Target, a bacterial heme-binding protein: MTWNQAVVTFIALGAATLSNLQSASALDMKPVLPTKLATKAAVEALETCKNKGYSVTATVIEPNGTILVTLREQEAGPHTIENSFNKAYTVSSFGRISGFSSTNQLINASKGKNAIGAFPLPAAPLYGLSYSDGGLSINSNGQLIGAIGVSGSKSGGIDNECAQAGLQTIQDDLD

Starting binder, a 63-residue minibinder: MRIFVARKPGGKEIVVMAQTNNEEAFREFLSYLDLDNAKIHVVNVDDDDTSEEIVDKIFDALS

Folding the sequences together gives this model.
């Protein structure tokens, strides 16, 4: 009666406590844009602009501005290195506040009749920002995981088309 | 048909220069990015390679 009941009770308590003590992480897990997918988007953006007759730089970043890839055609002007980053950084930074996903949407919001309180442009340029088309956020299930910026065509509109082609080529892998 | 590729030492950033026969141009690009000590990889791509095939070749060279 004494030892067999004690052993069974001890084993049951030990088994329950071990199975329930596997700690959950104290950190939230968020999706991270893999560098290989970032590179695929950048390559497709570059190829799209090349097929349109333009040499560009494409930069893909994490939401915090950490660069994943800088892909430059040799003939892309040296300013395209910084400007492609700035377009990505702008949409990654401001898209969090207003829910827009492109520098085009930012520009259009700032030109609206009520730019105050919507998304006013600063009186002077801010470091690391670009107010030109060609920046797109990269999202997975509604969550911001990166941004792409393209610079070096004749217009921000063409840069934006190239960035969109790059994003489209990875979209199925993001959802 | 050549791509130069480097990875930031101790990081995940990669840097790529396309359509160049000029390794010196790529070394200047790396210097601009403060990556002078990064190992340079050369990747040969065909004109009919898809974006996926180009990416695979880049990452095979980096592995």
């Amino acid at each position: 009666m004494t030892w067999n009941q004690a052993v069974v009770t001890f084993i049951a308590l030990g088994a329950a406590t071990l199975s329930n003590l596997q700690s959950a992480s104290a950190l939230d897990m968020k999706p991270v844009l893999p560098t290989k997918l970032a590179t695929k988007a950048a390559v497709e953006a570059l190829e799209t602009c090349k097929n349109k007759g333009y040499s560009v730089t494409a930069t893909v970043i994490e939401p915090n501005g950490t660069i994943l890839v800088t892909l430059r055609e040799q003939e892309a002007g040296p300013h395209t290195i910084e400007n492609s980053f700035n377009k990505a950084y702008t949409v990654s930074s401001f898209g969090r506040i207003s829910g827009f996903s492109s520098t085009n949407q930012l520009i259009n919001a700032s030109k609206g009749k009520n730019a105050i309180g919507a998304f006013p442009l600063p009186a002077a340029p801010l470091y690391g920002l670009s107010y030109s088309d060609g920046g797109l956020s990269i999202n997975s299930n509604g969550q911001l995981i990166g941004a792409i910026g393209v610079s070096g065509s004749k217009s921000g509109g063409i840069d934006n088309e190239c960035a969109q082609a790059g994003l489209q080529t990875i979209q199925d892998d993001l959802d | 048909m050549r791509i130069f590729v480097a990875r930031k030492p101790g990081g995940k950033e990669i840097v790529v220069m396309a359509q160049t026969n000029n390794e010196e141009a790529f070394r200047e690009f790396l210097s601009y990015l403060d990556l002078d000590n990064a190992k340079i990889h050369v990747v040969n791509v065909d004109d009919d390679d898809t974006s996926e095939e180009i990416v695979d070749k880049i990452f095979d060279a980096l592995s």

The site centered on a target strand, Leu68 to Glu73, and the neighboring helix bearing Thr35, Lys36, Thr39, Lys40 and Val43. The binder's second strand paired with that strand through the backbones of Ile14, Val16 and Ala18. Its second helix lay against the target helix, and its first reached target Ile81. All structures and binding changes were computed, with nothing measured at the bench.

The starting design was the first reference, and I3L/V55P was made from it. Binder Ile3 had no steady target contact, while Val55, in the second helix, rested on target Lys36, Thr39, Lys40 and Val43. The variant was predicted to bind more readily and became the reference. Leu3 stayed off the target, Pro55 kept only Thr39 and Lys40, and binder Ser51 and Ala25 gained target Val43 and Gln74, respectively. Proline is often tolerated near the start of a helix and may have reseated this one, though neither swap was tested alone.

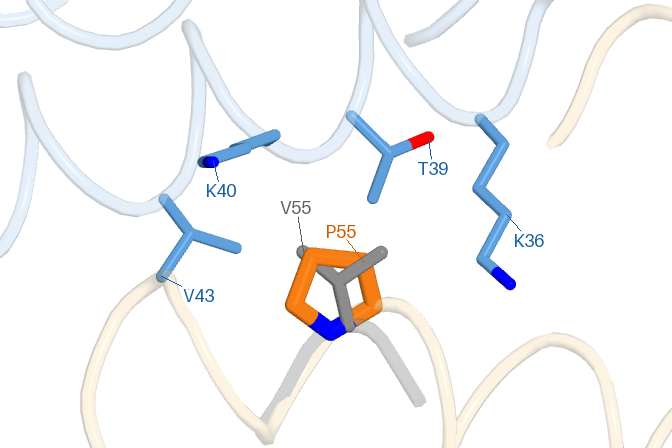
V55P beside target Lys36, Thr39, Lys40 and Val43, with the old side chain gray, the new one orange and target residues blue. Only one of the repeated predictions is pictured each time, with dashes for its possible hydrogen bonds; the text counts only contacts that most of the models share.

D56R replaced a second-helix aspartate that formed a salt bridge with target Lys36. Predicted binding was much weaker. Arg56 only grazed the lysine, and binder Ser51 lost target Val43. Turning an attractive charge pair into a repulsive one was the likely cause.

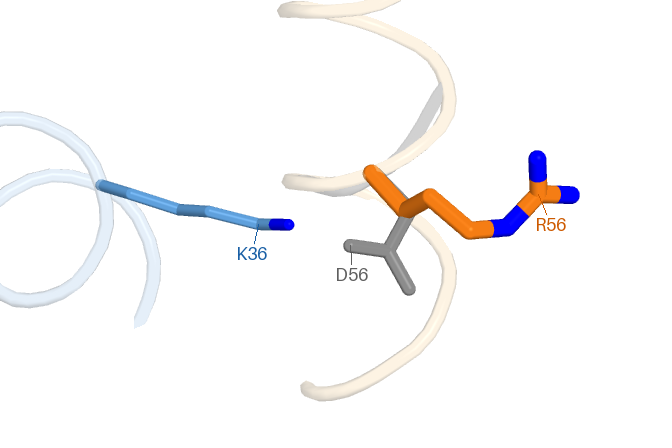
D56R beside target Lys36.

N21A/F59Y changed a binder loop asparagine that brushed target Gln74 and a second-helix phenylalanine seated on target Thr35, Lys36 and Thr39. The computed verdict was strongly detrimental. Ala21 had no steady contact. Tyr59 kept all three neighbors and hydrogen-bonded to Thr39, but binder Ile14 lost Thr35, suggesting disturbed packing.

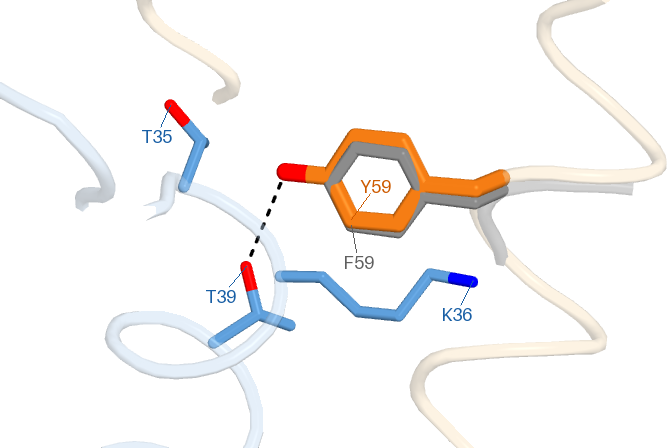
F59Y, from N21A/F59Y, with target Thr35, Lys36 and Thr39.

F59Y alone added a hydroxyl to that same ring against target Thr35, Lys36 and Thr39. The modelled complex held less tightly than the reference. Tyr59 made no hydrogen bond here, and binder Ile14 again lost Thr35, so the hydroxyl probably fitted poorly. The milder loss implied that N21A had carried a cost too.

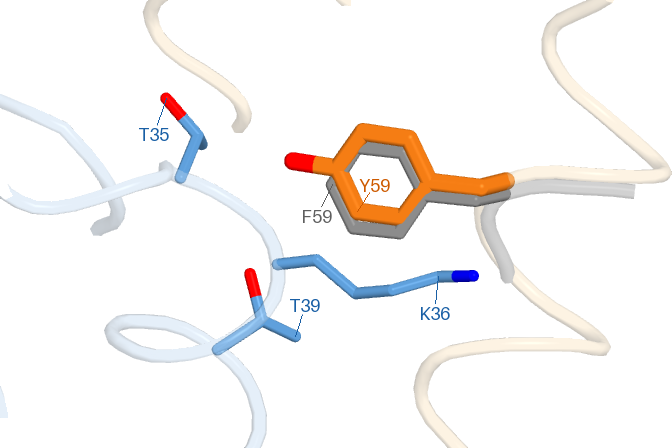
F59Y alone, with target Thr35, Lys36 and Thr39.

L33V/E52T altered a first-helix leucine at the fringe of target Ile81 and a loop glutamate salt-bridged to target Lys40. Against the reference, it was predicted to leave a far poorer binder. Val33 still skimmed Ile81, and Thr52 offered Lys40 only a hydrogen bond. The missing charge may have mattered, but so may the shorter side chain at 33.

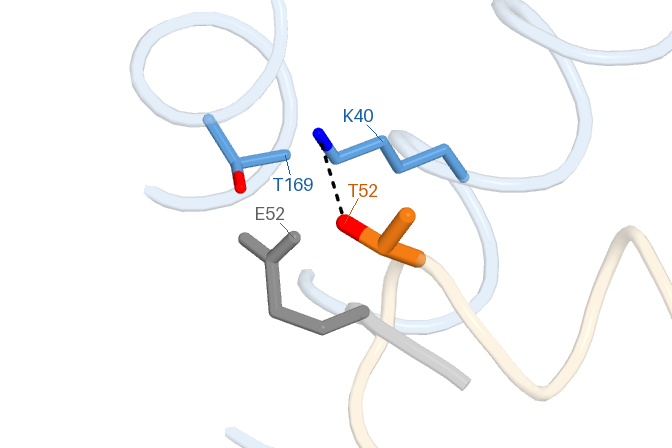
E52T with target Lys40 and Thr169.

Q19G removed a side chain just past the binder's pairing strand, where glutamine lay against target Lys50 and Glu73 and hydrogen-bonded to the latter. The variant was expected to bind more readily and was carried forward. Gly19 hardly met Glu73, so contacts did not explain the gain. Glycine may have relieved crowding or let the backbone turn more easily.

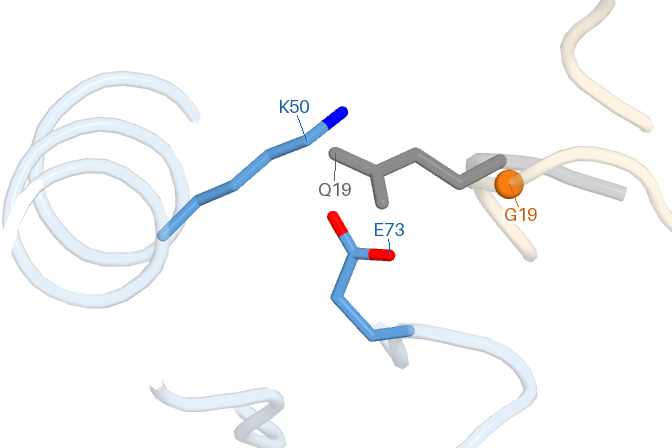
Q19G with target Lys50 and Glu73.

In K12N/F29V, the old loop lysine had bridged to target Glu62 and leaned on Leu68, and the first-helix phenylalanine had covered target Thr70, Arg72 and Ile81. Computed binding was far weaker. Asn12 only brushed Thr35 and Leu68, and Val29 only Arg72 and Ile81. Binder Met17 lost Arg72, while Thr20 gained a backbone hydrogen bond to Gln74. Losing either the salt bridge or the aromatic cover could have been responsible.

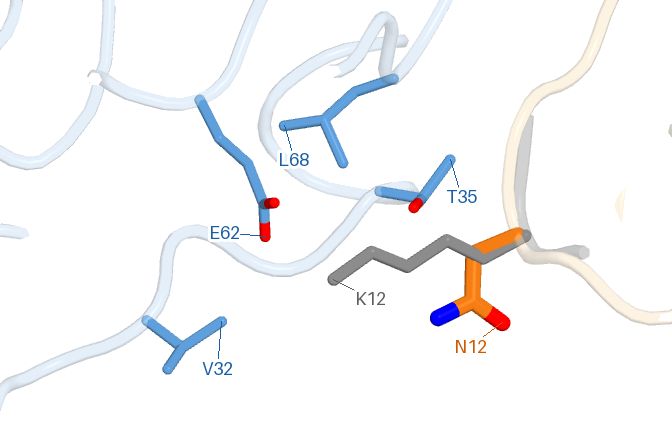
K12N with target Val32, Thr35, Glu62 and Leu68.

G11T/M17L changed a loop glycine with no steady target contact and a strand methionine lying on target Arg72 and Gln74. The predicted effect was beneficial, and this became the reference. Thr11 stayed clear of the target, Leu17 kept both partners, and binder Lys12 gained a backbone hydrogen bond to target Thr35. A better-ordered loop or the less flexible leucine might have helped, but the swaps were not separated.

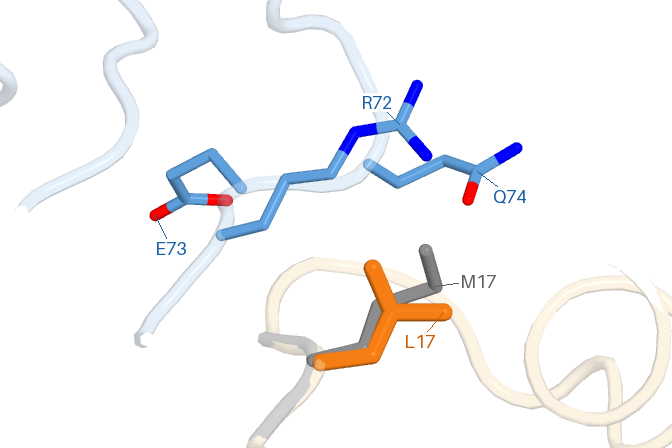
M17L with target Arg72, Glu73 and Gln74.

G19K put a long, positive side chain where the binder's glycine skirted target Glu73 and Gln74. The complex was predicted to hold far less tightly. The variant could not be placed reliably, leaving its contacts unknown. Together with the glutamine result, this suggested a need for room or backbone freedom, perhaps compounded by repulsion from target Lys50.

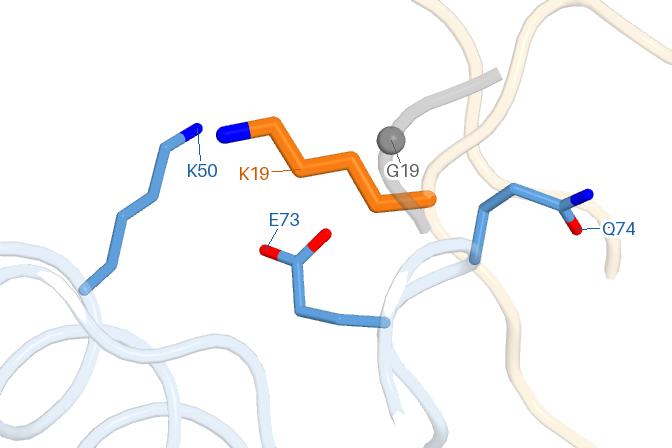
G19K laid onto the earlier design's pose, with target Lys50, Glu73 and Gln74.

D56E lengthened the binder acid that lay against target Lys36 and paired with its charge. Predicted binding was essentially unchanged, and the reference kept aspartate. Glu56 preserved both the packing and the salt bridge. Set beside D56R, this suggested that charge mattered more than length.

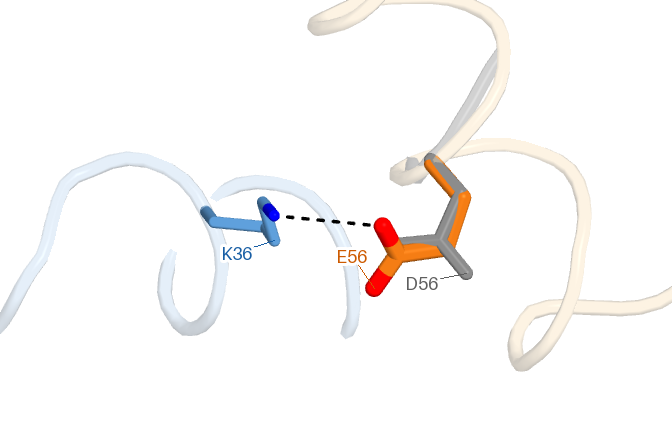
D56E beside target Lys36.

E13F/L33P replaced a loop glutamate resting on target Ile67 and the helical leucine near target Ile81. The variant was predicted to bind much less readily. Phe13 spread across Ile67, Val69 and Thr70, but Pro33 had no steady contact and binder Tyr32 lost Ile81. Contacts around target Glu73 and Gln74 also shifted. Proline may have distorted the first helix, masking any value in the added ring.

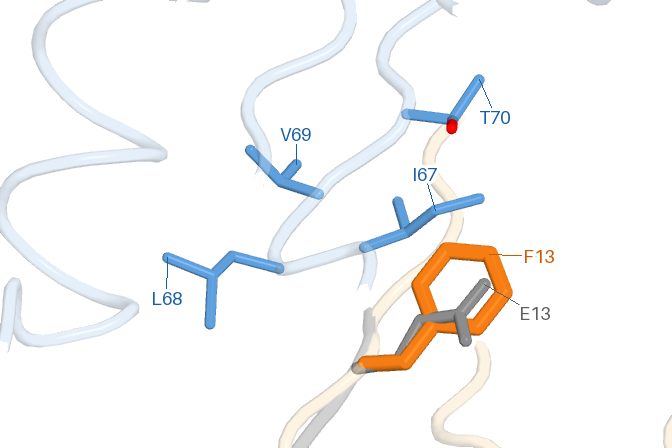
E13F with target Ile67, Leu68, Val69 and Thr70.

V16Y/F59M changed the strand valine, which touched target Leu71 and made backbone hydrogen bonds to Thr70 and Arg72, along with the phenylalanine on target Thr35, Lys36 and Thr39. Modelled binding fell sharply, and no dependable arrangement emerged. Tyrosine may have been too bulky for the strand pairing, or methionine a poor substitute for the flat ring.

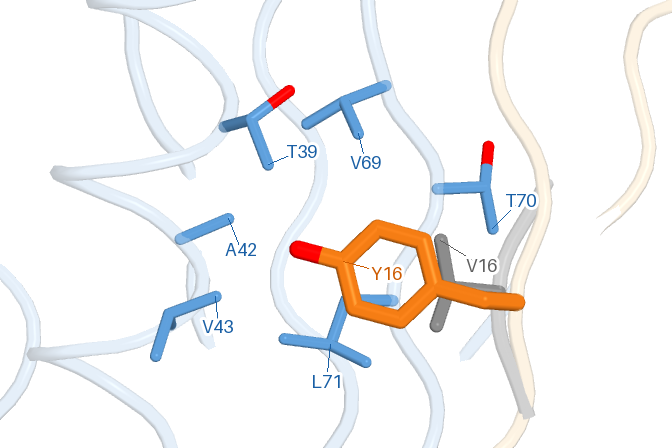
V16Y with target Thr39, Ala42, Val43, Val69, Thr70 and Leu71.

V15T introduced a hydroxyl at a binder strand position that only grazed target Thr70. The computed effect was inconsequential, and the swap was not kept. Thr15 grazed the same residue, although binder Lys12 lost its hydrogen bond to target Thr35. Threonine's similar branched shape probably preserved the strand.

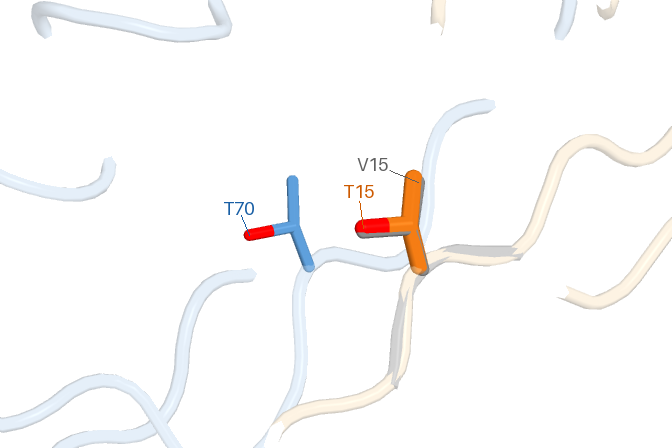
V15T beside target Thr70.

L33N made the first-helix leucine near target Ile81 polar. The modelled complex was less tight than the reference. Asn33 touched Ile81 just as lightly, so interface contacts offered no explanation. Leucine may have supported the binder's own helix and core, which would also fit the losses in the variants carrying valine or proline there.

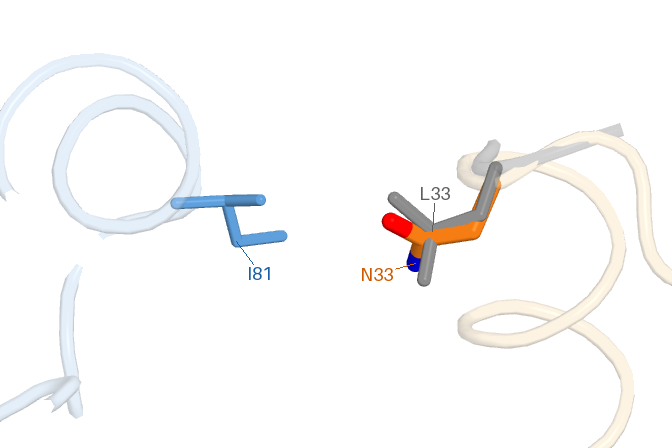
L33N beside target Ile81.

E13L/F59W swapped the glutamate on target Ile67 and enlarged the ring on target Thr35, Lys36 and Thr39. The prediction was a much poorer binder, with no trustworthy placement. Tryptophan may have overfilled a spot that already disfavored tyrosine. However, both variants that made position 13 hydrophobic had fared badly, so that swap could not be cleared.

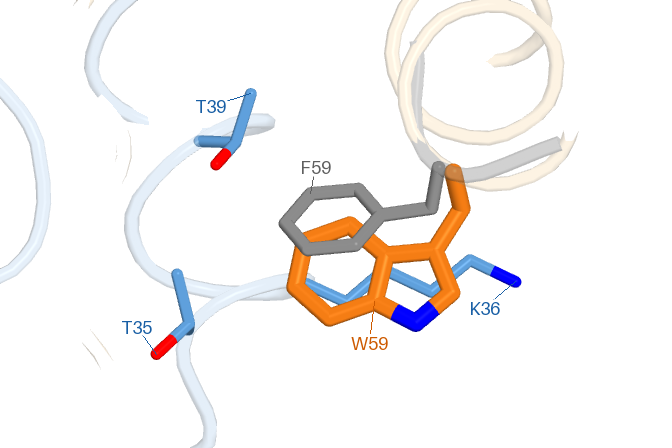
F59W with target Thr35, Lys36 and Thr39.

L17W/A25G enlarged the strand leucine on target Arg72 and Gln74 and trimmed a first-helix alanine bordering Gln74. The variant was expected to bind less readily. Gly25 had no steady contact, while Trp17 kept both partners and hydrogen-bonded to the backbone of target Glu73. Binder Gly19 and Ser51 also gained contacts, with target Gln74 and Lys40 respectively. Helix loosening by glycine or strain from tryptophan may have outweighed these additions.

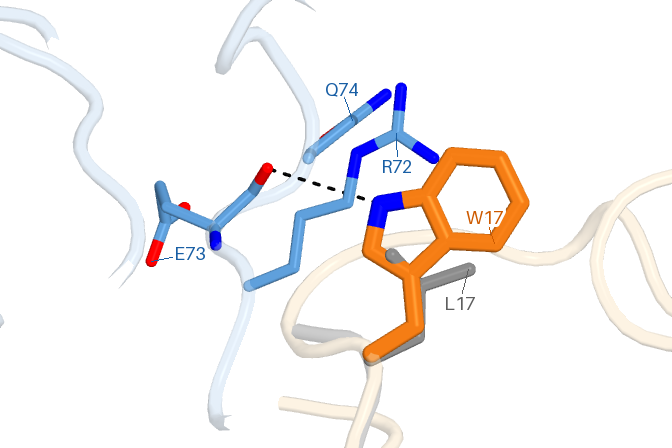
L17W with target Arg72, Glu73 and Gln74.

V16E/L17R put charges at two binder strand positions, the valine against target Leu71 and the leucine against target Arg72 and Gln74. Predicted binding was far weaker, and the complex could not be modelled with confidence. Burying glutamate against a leucine, or setting arginine beside another arginine, could each have upset the strand pairing.

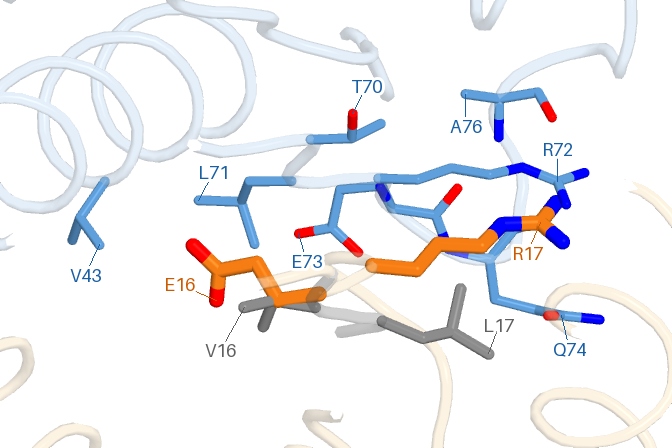
V16E/L17R laid onto the earlier design's pose, with target Val43, Thr70, Leu71, Arg72, Glu73, Gln74 and Ala76.

The best design overall carried I3L/G11T/M17L/Q19G/V55P. It had a confidently modelled interface and was predicted to bind far better than the start.

Final binder: MRLFVARKPGTKEIVVLAGTNNEEAFREFLSYLDLDNAKIHVVNVDDDDTSEEIPDKIFDALS

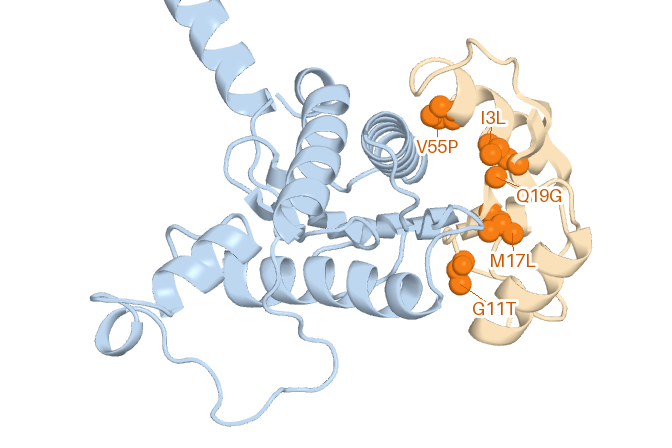
The final complex, with the target pale blue, the binder pale orange and side chains that differ from the start as orange spheres.

The predictions favored a binder that paired Ile14, Val16 and Ala18 with the target strand from Leu68 to Gln74, with modest hydrophobic side chains at 16 and 17 and glycine at 19. Against the target helix, they favored phenylalanine at 59 and either acid at 56, facing Lys36. Near target Ile81, leucine was preferred at 33, probably for the binder's own fold. Paired swaps gave less certain support for Pro55 on target Thr39 and Lys40, Glu52 opposite target Lys40, Lys12 opposite target Glu62, and Phe29 over target Arg72 and Ile81.

The predictions disfavored positive charge at binder positions 56 and 19, tyrosine at 59 and asparagine at 33. More tentatively, they argued against bulk or charge at 16 and 17, and against proline or glycine in the first helix. Extra contacts alone were a poor guide, since several variants gained them and still lost predicted affinity.